User: The target is a fimbrial biogenesis chaperone from Escherichia coli, possibly just one domain of it.

Target sequence: MNVPKKVDDAYKALIFSKSENQVHVKNPTPYYITMNDVKINEKSITSIKDFMVSPFSTLIIPEKNAKTISYSTINDYGGKTPTQNIKL

Starting nanobody, numbered sequentially along the chain: DVQLVESGGGLVQPGGSLRLSCAYSGSIGRYFFTDWYRQAPGKERELVAGIMIDRATYADSTNYADSVKGRFTISRDSAKNTVYLQMNSLKPEDTAVYYCNAFIARDDSVYNYWGQGTQVTVSS

In silico complex, binder last:
């Protein structure tokens, strides 16, 4: 088992990619990462309610023509990490 | 360092099948993602399918773009250090250059590697 990274640093490791109708969020870390305040194209998401990305897994967000995503995460201590803005 | 080499592309009729291979070599860690992307002329590169490989537990997880789900299957053969993309029921819309990509988590870092691409053409 690999030594875990600090949860606050883990949110910077998320990898984003897209297809025509989906945004894919990869978690290459051994930590569960829960995204908060997620917006795609500056709009809040209603297509899913659970933004937890399991270790070494991919979360799929149904969203057409995504250009940007912004998010924060909730760390193990209940604190919110800084908002990240990603161009897709 | 890691190298990825795609093969198996070609010309096929609509409804046909192809299997793409991504052979990987070099030092890889316990966990890595191997994805297939594609890019058609004049379009943005898009994710097609991905597989996360855990070499210690041999538990793999897969994901697919909505447009290929049910038609394409990603898999691996650990003995050959190869990831496959089985493409069935091919459509003209699947015509693109297909790229193998890997994200490898090692130490404190994530490393990204791309192959050269292999052309798939679906035409009657």
């Amino acid at each position: 088992m690999n030594v875990p990274k600090k949860v606050d640093d883990a949110y910077k490791a998320l990898i984003f990619s897209k297809s025509e109708n989906q945004v894919h969020v990869k978690n290459p870390t051994p930590y569960y990462i829960t995204m908060n305040d997620v917006k795609i194209n500056e709009k809040s998401i209603t297509s899913i309610k659970d933004f937890m990305v399991s270790p070494f897994s991919t979360l799929i967000i149904p969203e057409k023509n995504a250009k940007t995503i912004s998010y924060s995460t909730i760390n193990d201590y209940g604190g919110k990490t800084p908002t990240q803005n990603i161009k897709l | 360092d890691v190298q990825l080499v795609e093969s198996g592309g070609g010309l096929v009729q609509p409804g046909g099948s192809l299997r793409l291979s991504c052979a990987y070599s070099g030092s890889i860690g316990r966990y890595f993602f191997t994805d297939w992307y594609r890019q058609a002329p004049g379009k943005e590169r898009e994710l097609v399918a991905g597989i996360m490989i855990d070499r210690a537990t041999y538990a793999d997880s897969t994901n697919y773009a909505d447009s290929v789900k049910g038609r394409f299957t990603i898999s691996r053969d650990s003995a050959k250090n190869t990831v496959y993309l089985q493409m069935n029921s091919l459509k003209p819309e699947d015509t693109a250059v297909y790229y193998c990509n890997a994200f490898i988590a090692r130490d404190d870092s994530v490393y990204n590697y791309w192959g050269q691409g292999t052309q798939v053409t679906v035409s009657s």

All structures and effects on binding here are computed predictions, not measurements.

What does Tyr31Val/Asp35Pro do to the nanobody?

Advisor: It is predicted to weaken binding, and the variant has no reliable pose. Both positions lie in CDR1, where Tyr31 rests against the target's Phe56 and Asp35 forms a salt bridge with its Lys26. Proline removes that charge and constrains the backbone, while valine offers less surface. Either could be responsible.

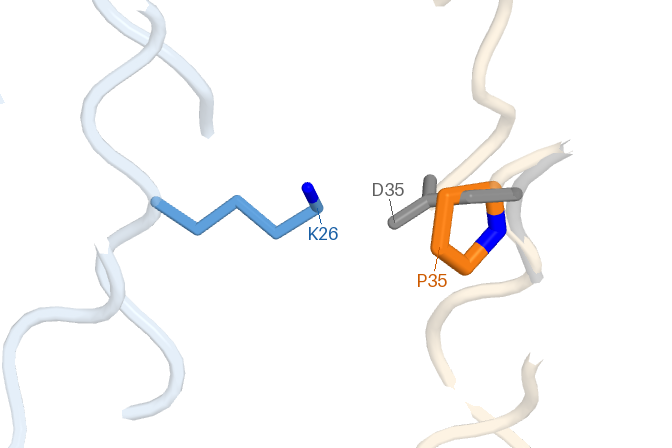
Asp35Pro near target Lys26, overlaid on the earlier pose, with the old side chain gray, the new one orange and target residues blue. Only one of the repeated predictions is pictured each time, with dashes for its possible hydrogen bonds; a bond that most other predictions lack is treated as absent in the text.

User: What about Phe33Glu/Asp108Ser/Ser109Tyr?

Advisor: Predicted affinity decreases relative to the starting design, with no dependable placement. In CDR1, Phe33 lies against the target's Lys26, Asn27, Pro28, Phe56 and Ser57, whereas CDR3 residues 108 and 109 only graze its Lys5. Replacing a well-packed ring with a charged group is the likeliest cost.

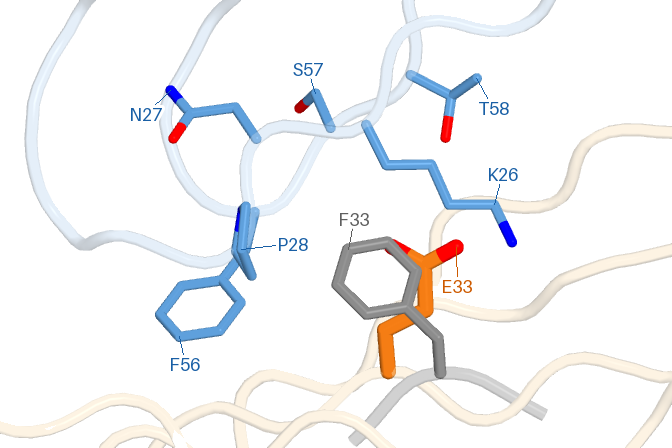
Phe33Glu beside target Lys26, Asn27, Pro28, Phe56 and Ser57.

User: And Met52Gln/Ala105Tyr?

Advisor: This pair is predicted to strengthen binding and becomes the best design so far. In CDR3, Ala105 hardly reaches the target's Pro28, but tyrosine extends to its Val7, Pro30 and Phe56, nonpolar partners that suit a ring. In CDR2, Gln52 keeps methionine's contact with target Phe56, adds Ser57 and hydrogen-bonds to Thr58. Both may contribute.

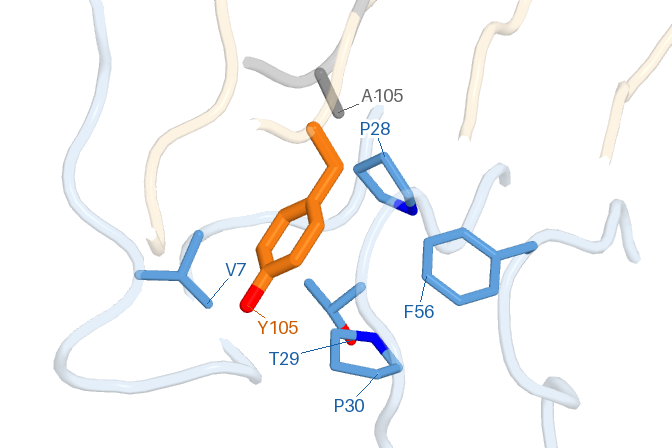
Ala105Tyr with target Val7, Pro28, Thr29, Pro30 and Phe56.

User: How does Phe33Leu/Asp35Tyr compare with that design?

Advisor: Predicted affinity decreases sharply, and no trustworthy pose emerges. Leucine is hydrophobic but lacks the flat face that Phe33 presents to the target around Pro28 and Phe56. Tyrosine cannot reproduce Asp35's salt bridge with target Lys26. Both substitutions affect partners of that lysine, and their effects cannot be separated.

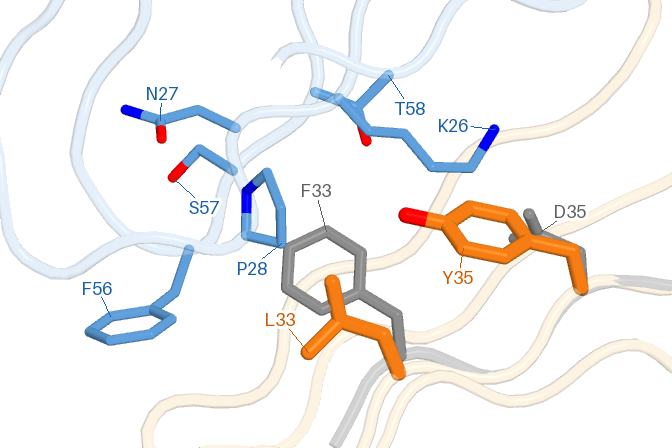
Phe33Leu/Asp35Tyr overlaid on the earlier pose, near target Lys26, Pro28 and Phe56.

User: What happens with Asp35Gln/Ser109Phe/Tyr113Leu?

Advisor: Binding is predicted to weaken greatly, leaving the pose uncertain. Glutamine is polar but neutral, so it cannot pair charges with target Lys26. In CDR3, Ser109 only skims the target from Pro4 to Val7, and Tyr113 lies against its Asn2. The missing charge is a plausible cause, though either CDR3 substitution could add to it.

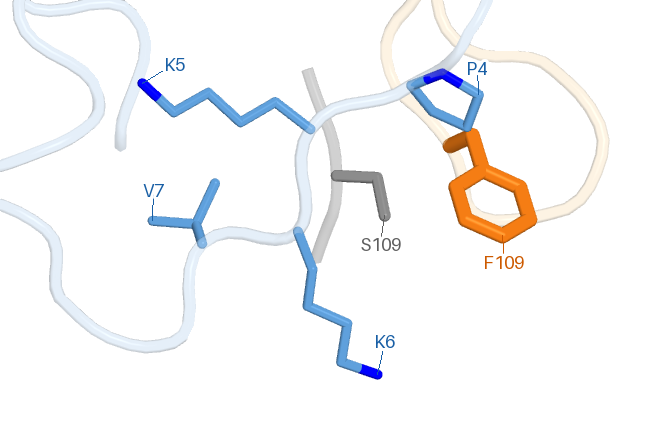
Ser109Phe overlaid on the earlier pose, beside target Pro4, Lys5, Lys6 and Val7.

User: What does Tyr31Met do alone?

Advisor: It is predicted to weaken binding. Methionine still meets the target's Phe56, perhaps less favorably than tyrosine does. In the nanobody framework, Tyr37 gains a hydrogen bond to target Lys26, while Asn63 loses packing against target His24. These mixed changes do not clearly explain the decline.

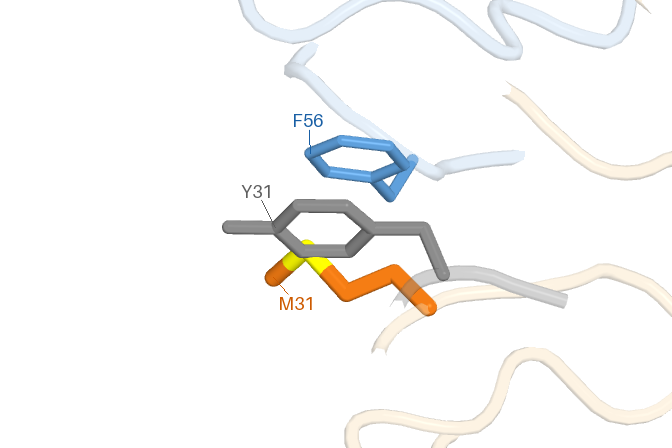
Tyr31Met next to target Phe56.

User: And Phe103Leu?

Advisor: Predicted affinity increases, making this the best design so far. In CDR3, Phe103 contacts the target's Ile15, and leucine reaches both Ile15 and Lys26. A smaller, branched side chain may fit better between them. The nanobody's Tyr37 and Asn63 change as they do with Tyr31Met, so those changes alone are unlikely to explain the gain.

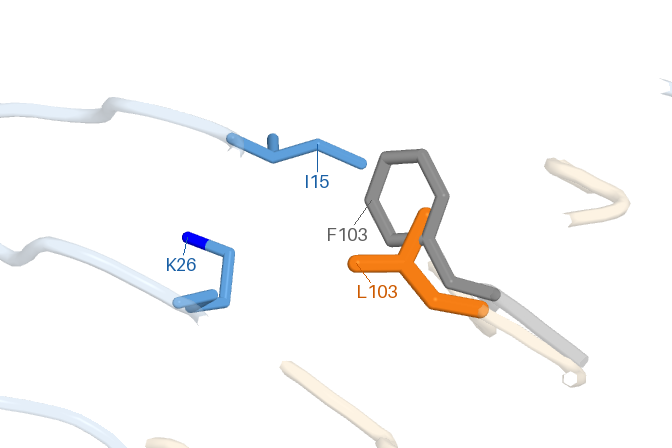
Phe103Leu with target Ile15 and Lys26.

User: What follows from Leu103Asp/Ser109Ile?

Advisor: The variant is predicted to weaken binding. Asp103 keeps contact with target Ile15 and forms a salt bridge to Lys26, but that lysine loses its hydrogen bond from the nanobody's Tyr37 and its packing against Asp35. Residue 109 goes from brushing target residues 4 to 7 to brushing residues 1 to 3. The new charge pair may not repay these rearrangements.

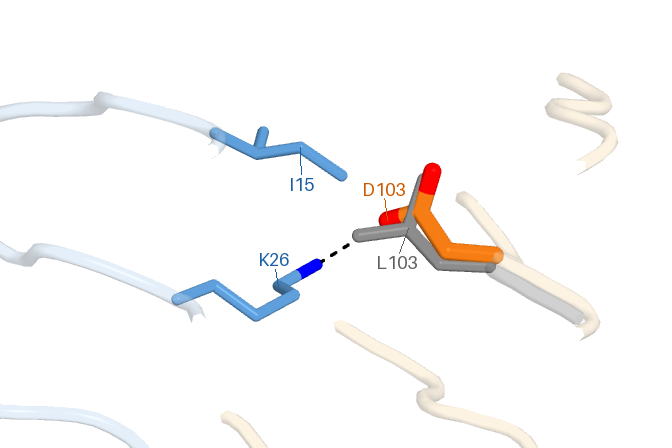
Leu103Asp with target Ile15 and Lys26.

User: How about Leu103Phe/Tyr105Arg?

Advisor: A large decrease in affinity is predicted, with no convincing pose. Position 103 returns to the less favored phenylalanine, and position 105 loses the ring covering target Pro28, Thr29, Pro30 and Phe56. Since earlier designs hold a pose with Phe103, arginine on this largely nonpolar patch is the stronger suspect.

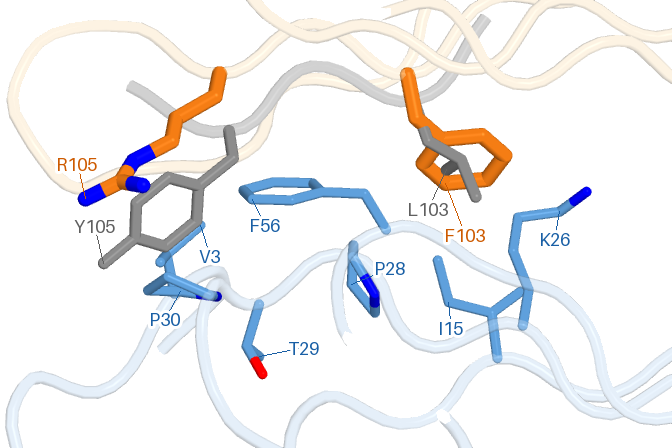
Leu103Phe/Tyr105Arg near target Ile15, Lys26, Pro28, Pro30 and Phe56.

User: What is the effect of Asp35Phe/Val110Thr/Tyr113Phe?

Advisor: It is predicted to weaken binding substantially, and the placement becomes unreliable. Phe35 cannot form the salt bridge to target Lys26. In CDR3, Val110 contacts target Pro28 and makes a backbone hydrogen bond with Lys5; threonine has a similar shape but is more polar. Tyr113, beside target Asn2, loses its hydroxyl. The bridge again seems the likeliest cause.

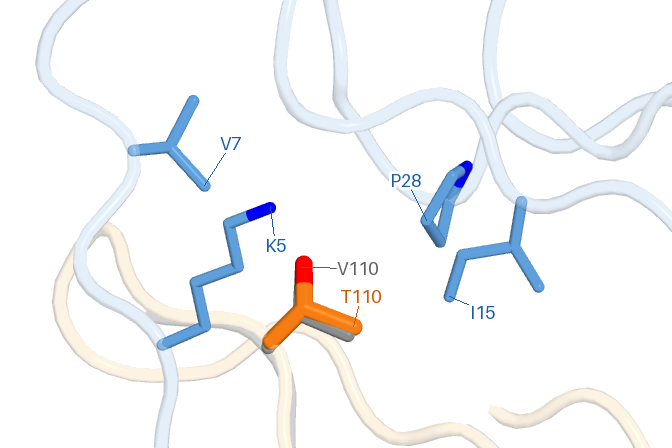
Val110Thr overlaid on the earlier pose, among target Lys5, Val7, Ile15 and Pro28.

User: And Phe33Trp/Tyr111Phe?

Advisor: Predicted affinity decreases. Tryptophan keeps contact with target Lys26, Phe56 and Ser57 but loses Asn27 and Pro28, suggesting that the larger ring sits differently. In CDR3, Phe111 still meets target Pro4, as tyrosine does. Other contacts shuffle, and the nanobody's Asn63 loses its hydrogen bond to target His24.

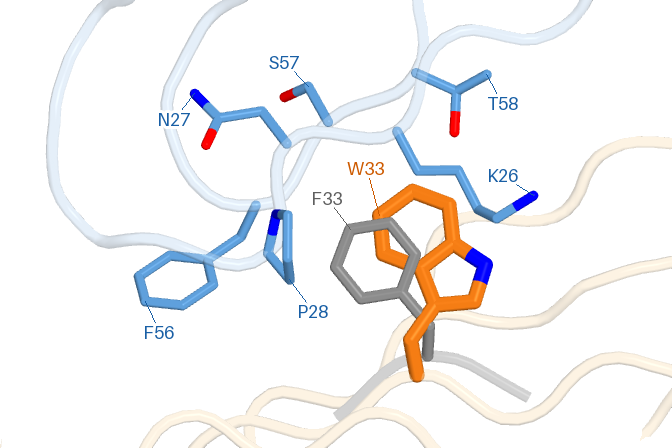
Phe33Trp with target Lys26, Asn27, Pro28, Phe56 and Ser57.

User: What does Gln52Met/Tyr58Gly/Ile104Phe do?

Advisor: It is predicted to strengthen binding and is carried forward as the best design so far. The restored Met52 trades a hydrogen bond to target Thr58 for nonpolar contact with Phe56. Positions 58 in CDR2 and 104 in CDR3 have no consistent target contact before or after, but may reshape their loops. The nanobody's Leu103 gains target Pro28 and its Val110 gains Val7, while Tyr105 leaves Phe56. No single substitution can be credited.

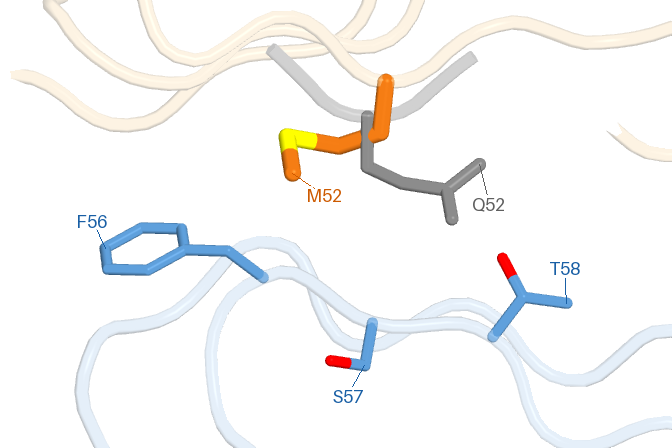
Gln52Met beside target Phe56, Ser57 and Thr58.

User: How does Met52Ile/Leu103Asp fare?

Advisor: Predicted affinity is essentially unchanged, so the best design so far stays. Ile52 contacts target Ser57 instead of Phe56. Asp103 retains target Ile15 and Lys26 and forms a salt bridge with the lysine, but gives up Pro28. The nanobody's Phe33 and Val110 also lose some packing. The bridge may offset those losses, so aspartate can be tolerated here.

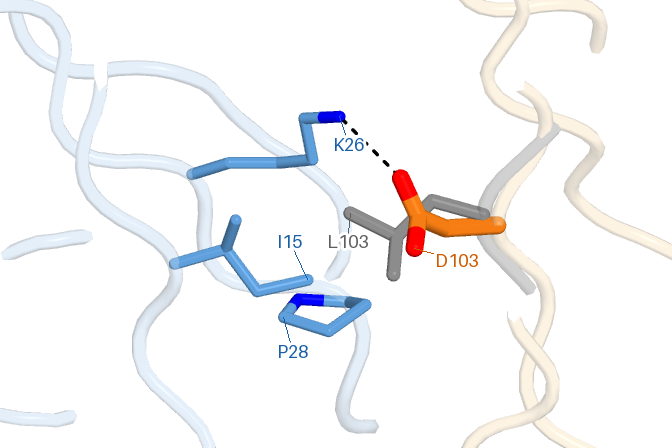
Leu103Asp with target Ile15, Lys26 and Pro28.

User: What about Phe33Val/Tyr111Phe?

Advisor: Predicted affinity decreases steeply, and the nanobody shifts on the target. Val33 only grazes target Lys26 and Pro28, and residue 111 no longer sits steadily against Pro4. Phe111 keeps that contact when paired with Trp33, which points to the small valine as the main problem.

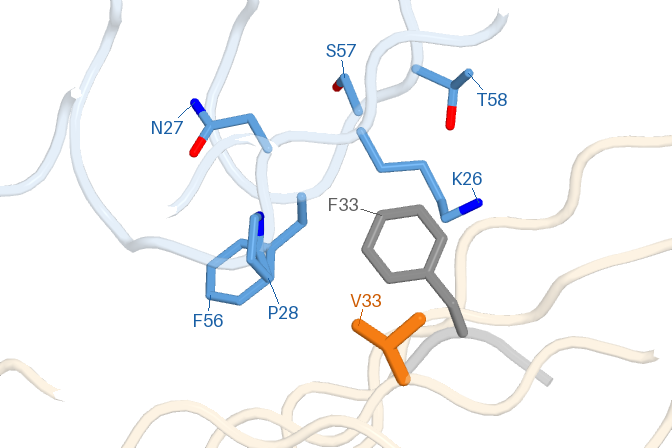
Phe33Val near target Lys26, Asn27, Pro28, Phe56 and Ser57.

User: And Asp35Tyr/Val110Ile?

Advisor: This pair is predicted to weaken binding severely, with no credible pose. Tyrosine removes the charge facing target Lys26. Isoleucine adds bulk where Val110 meets target Val7 and Pro28 and bonds to the Lys5 backbone. Crowding is possible, but every variant lacking Asp35 loses its pose, whatever accompanies it.

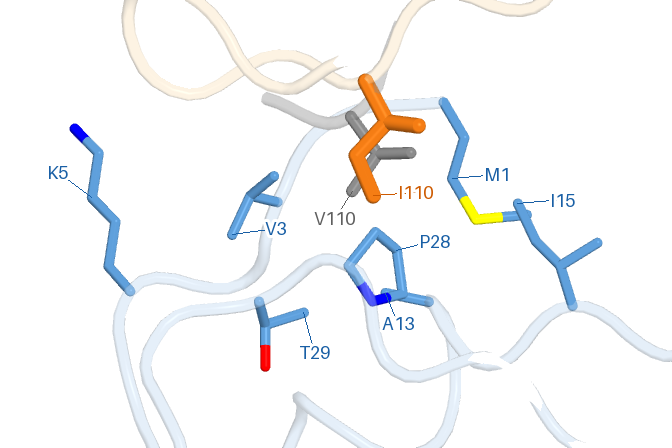
Val110Ile overlaid on the earlier pose, near target Lys5, Ala13, Ile15 and Pro28.

User: What happens with Arg30Ser/Tyr31Arg?

Advisor: Predicted affinity increases, and this becomes the best design so far. CDR1 position 30 makes no lasting target contact with either residue. Arg31 keeps the contact with target Phe56, where its flat, charged end could favor the ring in a way methionine cannot. The nanobody's Tyr37 gains a hydrogen bond to target Ser17, and Tyr105 exchanges target Val7 for Ala13 and Pro28. Either substitution could drive the gain.

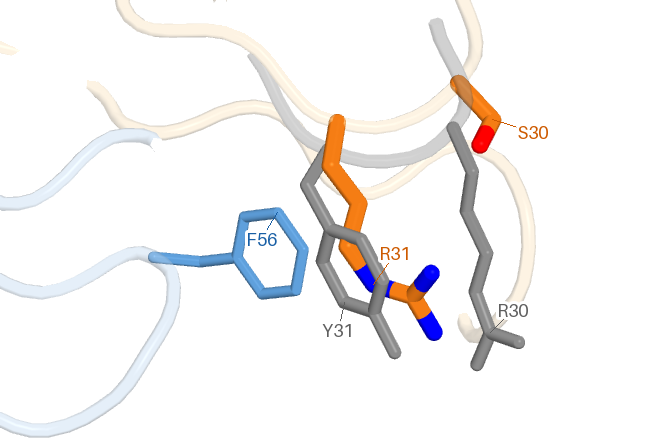
Arg30Ser/Tyr31Arg with target Phe56.

User: What does Arg31Tyr/Phe33Leu/Val110Gln do?

Advisor: Binding is predicted to weaken markedly, and the pose is no longer reliable. Tyr31 is compatible with earlier poses, so suspicion falls on the other two. Leu33 removes the ring spanning the target's Lys26, Pro28 and Phe56, and Gln110 puts a polar group where valine meets its Val7, Ala13 and Ile15.

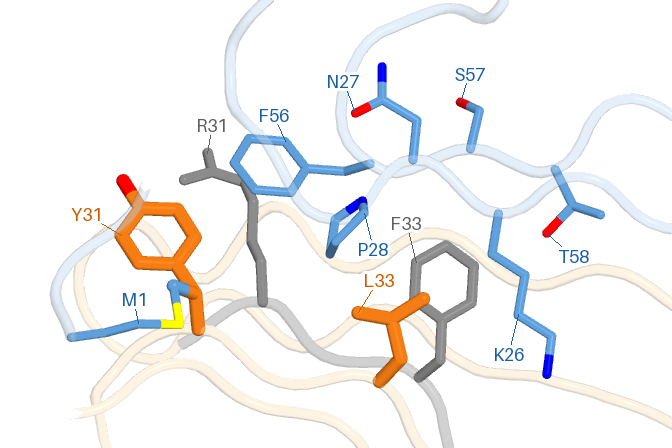
Arg31Tyr/Phe33Leu near target Lys26, Asn27, Pro28, Phe56 and Ser57.

User: Which design is best overall?

Advisor: The one carrying Arg30Ser/Tyr31Arg/Tyr58Gly/Phe103Leu/Ile104Phe/Ala105Tyr relative to the start, with position 52 back at methionine. Its predicted affinity is far higher than the starting design's, and its interface is modelled with confidence.

Final sequence: DVQLVESGGGLVQPGGSLRLSCAYSGSIGSRFFTDWYRQAPGKERELVAGIMIDRATGADSTNYADSVKGRFTISRDSAKNTVYLQMNSLKPEDTAVYYCNALFYRDDSVYNYWGQGTQVTVSS

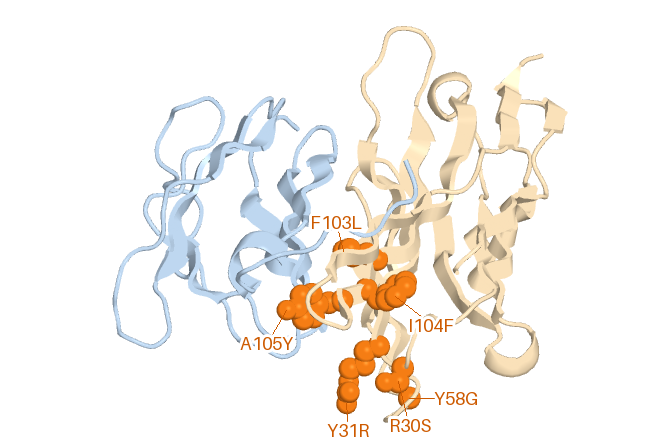
The final complex, with the target pale blue, the nanobody pale orange and side chains that differ from the start as orange spheres.

User: What does this target want from a binder?

Advisor: The predictions favor a negative charge at nanobody position 35, paired with target Lys26, and phenylalanine at 33, covering the surface from that lysine to Pro28 and Phe56. Every variant replacing either fares worse, although each carries other substitutions too.

In CDR3, they favor leucine over phenylalanine at 103, against target Ile15, Lys26 and Pro28, and tyrosine at 105, over Pro28 to Pro30. Val110 suits the small nonpolar side chains of target Val7, Ala13 and Ile15. Arg31 and Met52 both meet target Phe56 in the best design, though neither is tested alone.

Framework contacts complete the modelled interface but are never varied: Tyr37 with target Ser17 and Lys26, Glu44 with Lys18 and Lys67, Leu47 with the Lys18 backbone, Asn63 with His24 and Asp66 with Gln22.

The predictions argue against neutralizing position 35, shrinking, enlarging or charging 33, placing methionine at 31 and, less certainly, arginine at 105 or polar residues at 110. A second salt bridge to target Lys26, from position 103, brings no predicted gain in either variant that has it.